The target is a bacterial protein of the GNAT family. The site lies across several of its strands and the neighbouring helices and loops, where hydrophobic side chains sit among charged ones.

Target sequence: MENVLKGKHIGFSHFREEYIEHIAKQQWDNELLRHLSWDALHPWGLEEWKDFTINKGEDDRFLFAILENTTEEFIGWVSLSDVQLKNRGANLGIAILQKEQRGQGYGFEAVSLICKFAFYELGLHKIRLAVNSNNQKAIHVYEKVGFKKEGIDREALFQDGQWLGIYNYGILQKEWLQMIKAES

The starting design is a 63-residue minibinder that meets this surface mainly through its own strands and a loop.

Starting sequence: EIWDRQLLYPRFRYIKDKDGRDYMLFIFLVRERNEDGDIFYQFMIRLFDERGNQVFFFPYRFS

Every structure and every verdict on binding here comes from prediction, not measurement. Each round makes one or more swaps in the running best, initially the starting design, and only a variant that ranks higher is carried forward.

Round 1 makes the swap L7->K in the binder's first strand, and the variant ranks far lower. The leucine rests against target L85 and L122, whereas the lysine variant cannot be placed reliably on the target. A likely reason is the cost of bringing a charge between hydrophobic side chains.

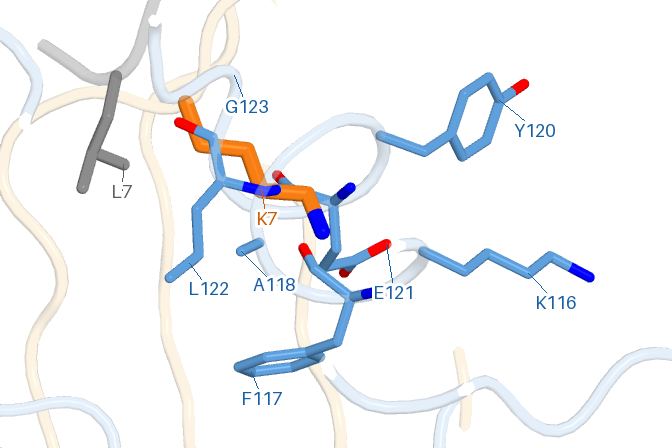
L7->K, laid onto the earlier design's pose near target E121 and L122, with the old side chain gray, the new one orange and target residues blue. In every panel, a dashed line is a polar contact in that particular model; the text goes by what most predictions agree on, which may be fewer bonds.

In round 2, F48->L in the third strand ranks lower. Both side chains lie against target L5, and binder M24 now reaches that residue too. The smaller leucine may cover the spot less fully, but the contacts alone do not explain the drop.

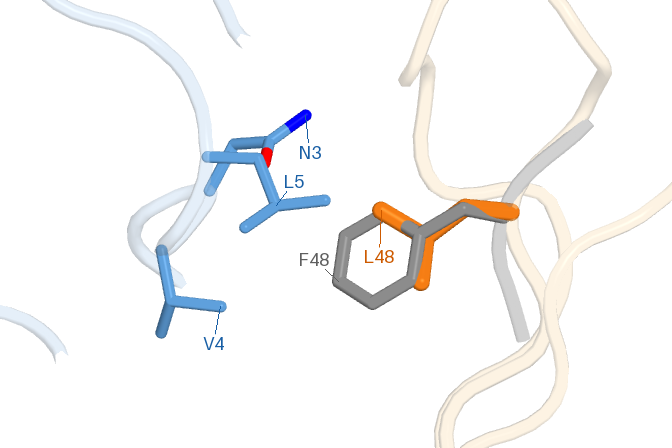
F48->L beside target N3, V4 and L5.

Round 3 combines R13->Y, F28->Y and R51->D, and ranks lower. Beforehand, binder R13 forms a salt bridge with target D59, binder F28 lies against target F62, E121 and L122, and binder R51 pairs with target E72. The variant's pose is too uncertain to interpret. Losing positive charges beside acidic partners could matter, as could a hydroxyl in largely nonpolar surroundings, but this round cannot separate them.

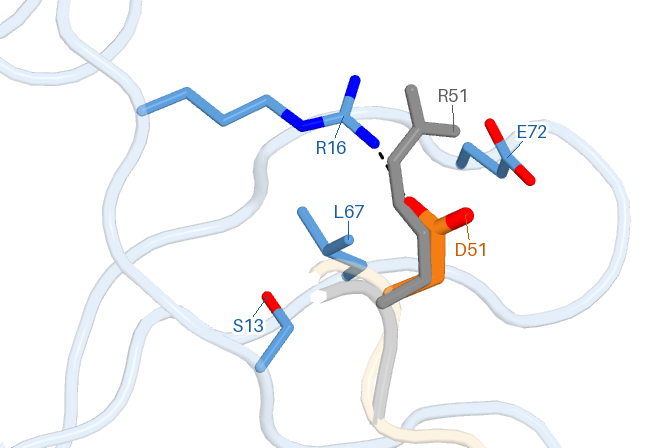
R51->D with target S13, R16, L67 and E72.

With V30->R in the second strand, round 4 would be misnamed; its swap is F26->K, which ranks far lower. The phenylalanine sits among target L5, F64 and F117, and with lysine there the prediction settles on no dependable arrangement. This hydrophobic cluster probably cannot compensate for stripping water from a charged amine.

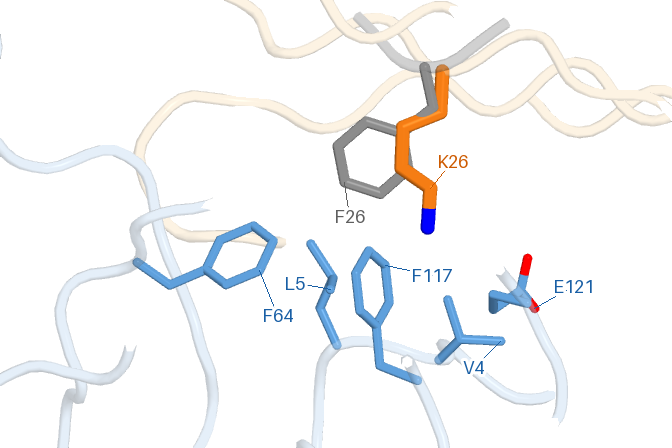
F26->K among target L5, F64, F117 and E121.

Round 5 tries V30->R, which ranks higher and becomes the running best. Valine only grazes target E121. The longer arginine forms a salt bridge with its carboxylate and a hydrogen bond to its backbone, so reach and complementary charge plausibly account for the gain.

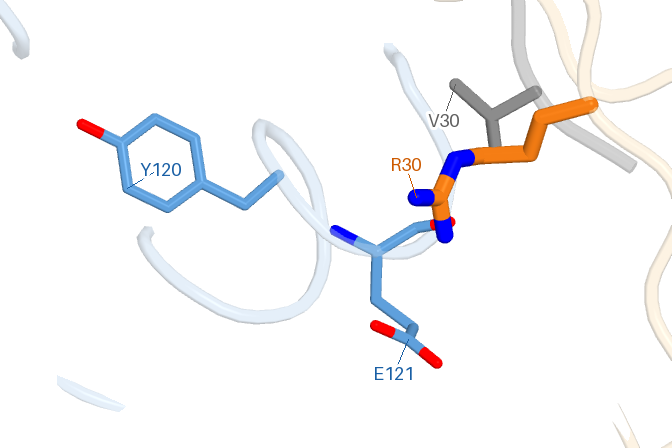
V30->R next to target Y120 and E121.

The loop swap R51->Y in round 6 leaves the ranking about level and is not kept. Arginine pairs with target E72 but also lies near the like charge of target R16. Tyrosine rests against both, hydrogen-bonds to R16 and preserves the backbone hydrogen bond to target K6. Relief from repulsion may offset the lost salt bridge.

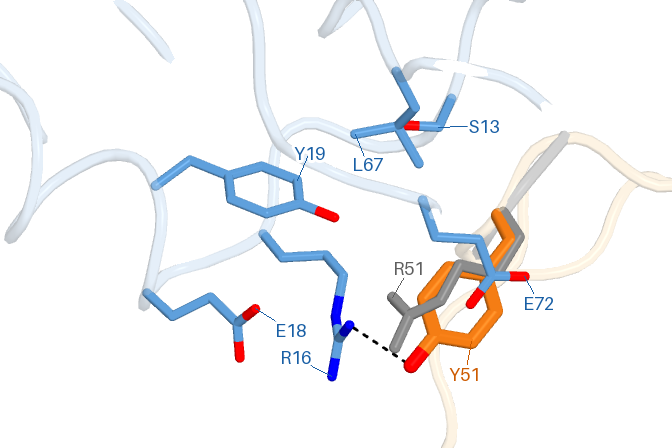
R51->Y near target R16, L67 and E72.

Round 7 places R46->Y in the third strand, and the design ranks lower. Contact with target V4 survives, but the salt bridge to target E121 becomes a hydrogen bond, and binder F28 loses touch with E121. A neutral hydroxyl appears to be a poorer partner for this carboxylate than a positive charge.

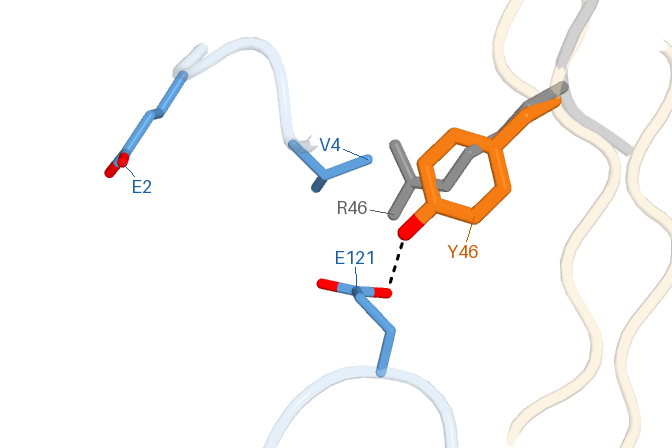
R46->Y with target E2, V4 and E121.

M24->F, the second-strand swap of round 8, ranks far lower. The ring keeps methionine's contacts with target S13, H14 and F64 and adds target L5. Nearby, however, binder Y14 loses its hydrogen bond to the backbone of target F15, and binder D22 its salt bridge with target R16. A rigid ring may displace neighbours that flexible methionine accommodates.

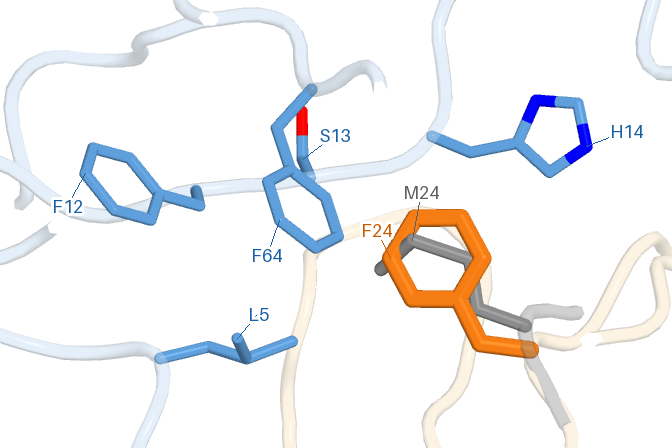
M24->F among target L5, S13, H14 and F64.

Round 9 tests R51->D alone, and it ranks lower. Aspartate keeps the backbone hydrogen bond to target K6 and gains a salt bridge with target R16, but it faces target E72 with a like charge where arginine had a partner. Binder Y14 also loses its bond to target F15. Repulsion and this disturbance may outweigh the new pairing.

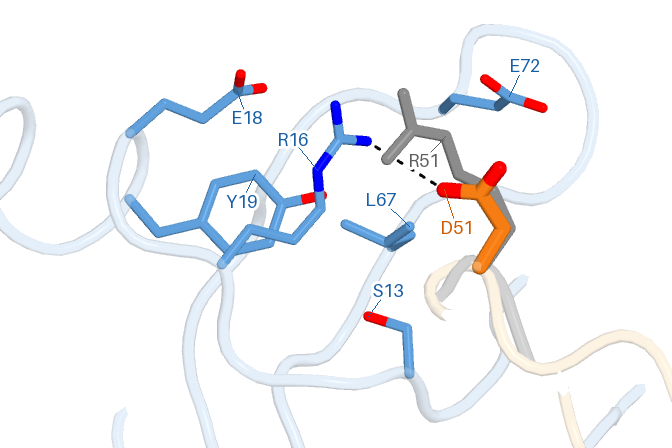
R51->D near target R16, E18, L67 and E72.

In round 10, P10->F, D38->E and R51->Y together rank higher, and all three join R30 in the running best. In the first strand, proline touches target D59 and L85, while phenylalanine spreads over target D60, F62, V83 and L85. Binder position 38 makes no lasting contact either way, and binder Y51 leans on target E72 without the former salt bridge. Broader hydrophobic coverage is a plausible explanation, since R51->Y alone was neutral, but no variant isolates P10->F.

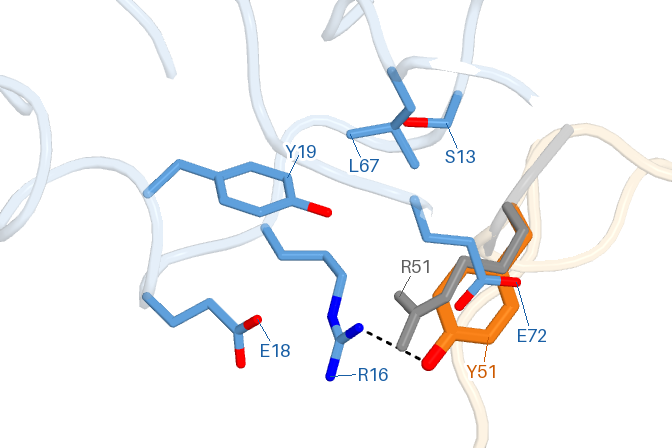
R51->Y, one of this round's swaps, beside target R16, L67 and E72.

Round 11 brings L7->I, Y23->H and Y51->V, and ranks about the same, so the running best stands. Isoleucine gives up target L85 but stays against target L122, adding a hydrogen bond between their backbones. Binder position 23 only brushes target H14 before and after. Valine keeps the loop's contacts with target K6 and E72 and adds target L67. The set seems tolerated, though opposing effects could cancel.

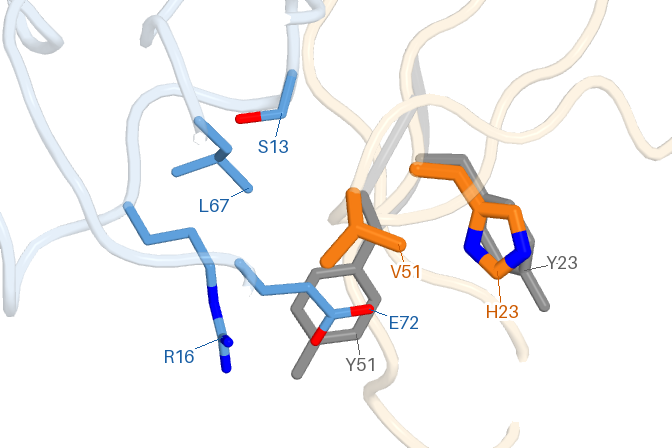
Y51->V and Y23->H with target S13, R16, L67 and E72.

R46->Y returns in round 12 on the updated running best and again ranks lower. Tyrosine lies against target V4 and E121 and hydrogen-bonds to the latter, replacing arginine's salt bridge. The same result in two backgrounds strengthens the inference that charge matters here.

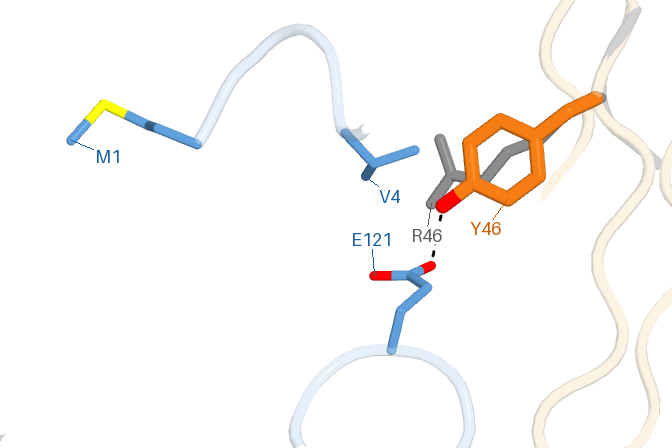
R46->Y beside target M1, V4 and E121.

Round 13 makes M44->S in the third strand, with essentially no change in rank, and the swap is not kept. Methionine and serine both have only marginal contact with target E121, which suggests that this position contributes little to the interface.

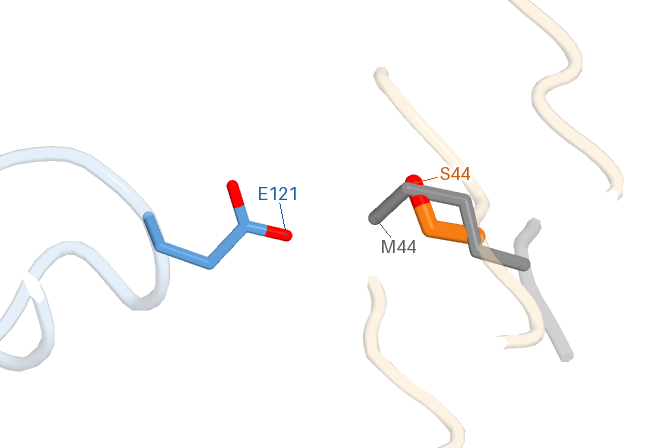
M44->S near target E121.

After L7->D in round 14, the design ranks far lower. Aspartate still touches target L122 but loses target L85, and binder F28 parts from target F62. With both charges now faring badly and isoleucine tolerated in combination, binder position 7 appears to need a nonpolar side chain.

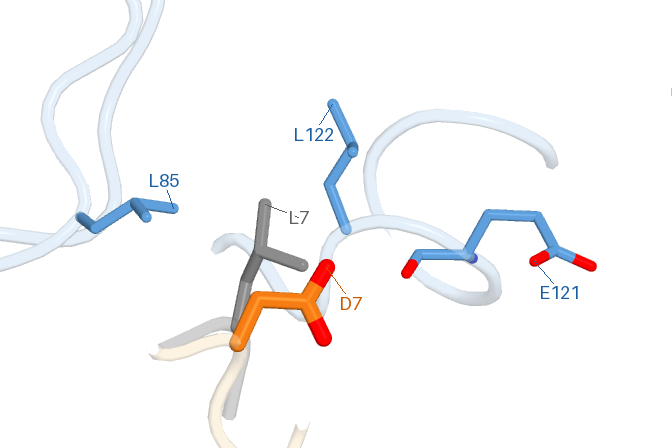
L7->D with target L85, E121 and L122.

Round 15 introduces Y14->L in the first strand and ranks far lower. Tyrosine lies against target H14 and F15 and hydrogen-bonds to the backbones of target F15 and L63. Leucine retains only the H14 contact, and binder R30 also loses its salt bridge to target E121. The ring probably serves both to cover the surface and to deliver a hydroxyl to the target's backbone.

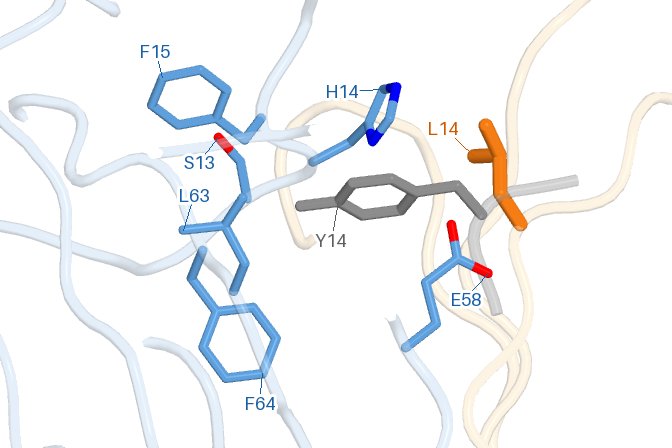
Y14->L among target H14, F15, L63 and F64.

Y51->K in round 16 ranks level with the running best, which stays unchanged. Lysine keeps the backbone hydrogen bond to target K6 and restores a salt bridge with target E72, while binder E50 loses its own with target R16. As in round 6, a positive charge here seems to offer no net advantage over tyrosine.

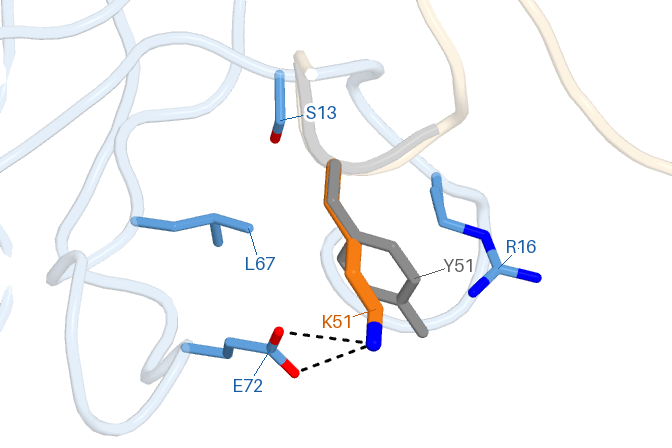
Y51->K beside target S13, R16, L67 and E72.

Round 17 puts F12->H in the first strand, and the variant ranks lower. Phenylalanine meets the rings of target F62 and F64. Histidine keeps F62 and hydrogen-bonds to the backbone of target R61, but it loses F64, and binder Y14 comes away from target F15. The new polar bond apparently does not repay the lost hydrophobic contact.

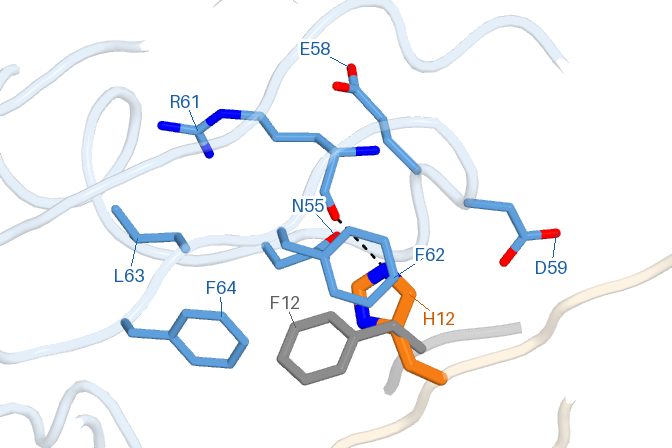
F12->H near target R61, F62 and F64.

In round 18, F26->L ranks higher and becomes the running best. Leucine keeps target F117 and exchanges target L5 and F64 for F62, which binder F28 releases. Elsewhere, the backbone of binder R5 gains a hydrogen bond to target Q173, and binder L7 gains a backbone bond to target G123 and contact with target L124. A smaller side chain that, unlike lysine, remains hydrophobic may let the first strand settle closer.

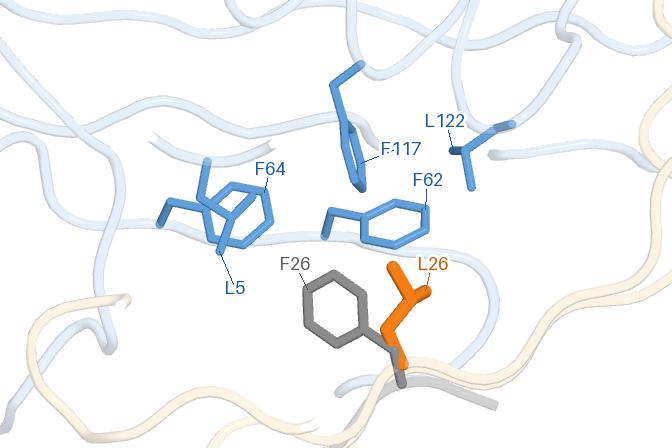
F26->L among target L5, F62, F64, F117 and L122.

The overall best design carries P10->F, F26->L, V30->R, D38->E and R51->Y. It ranks far higher than the starting design, and its interface is predicted with confidence.

Final sequence: EIWDRQLLYFRFRYIKDKDGRDYMLLIFLRRERNEDGEIFYQFMIRLFDEYGNQVFFFPYRFS

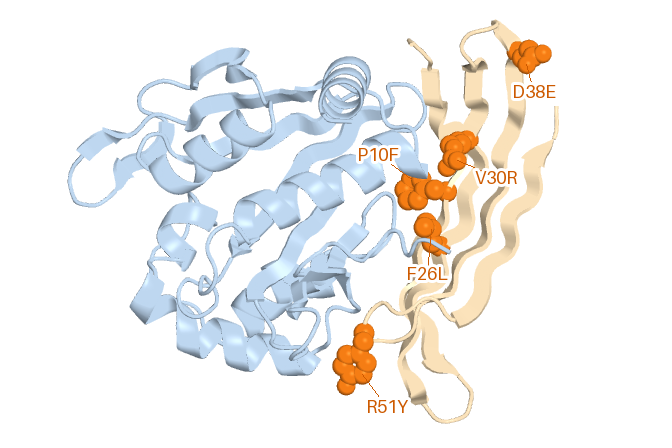
The whole final complex, with the target pale blue, the binder pale orange and side chains that differ from the start as orange spheres.

The predictions favor a binder with a hydrophobic strand face fitted to target F62, F64, L85, F117 and L122. On the binder, that means an aliphatic residue at 7, phenylalanine at 12, flexible methionine at 24 and leucine at 26. Phenylalanines at 10 and 28 extend this face, though neither is tested alone, and phenylalanine at 48 is preferred to leucine over target L5.

Around that face, the predictions favor tyrosine at binder position 14 to bond with the target's backbone, and arginines at 30 and 46 to pair with target E121. Binder position 44 accepts serine, and 51 accepts several neutral or positive residues while its backbone holds target K6. The changes to avoid in the binder are charge at 7, lysine at 26, a polar ring at 12, a bulky ring at 24, aspartate at 51, and loss of the tyrosine at 14 or the positive charge at 46.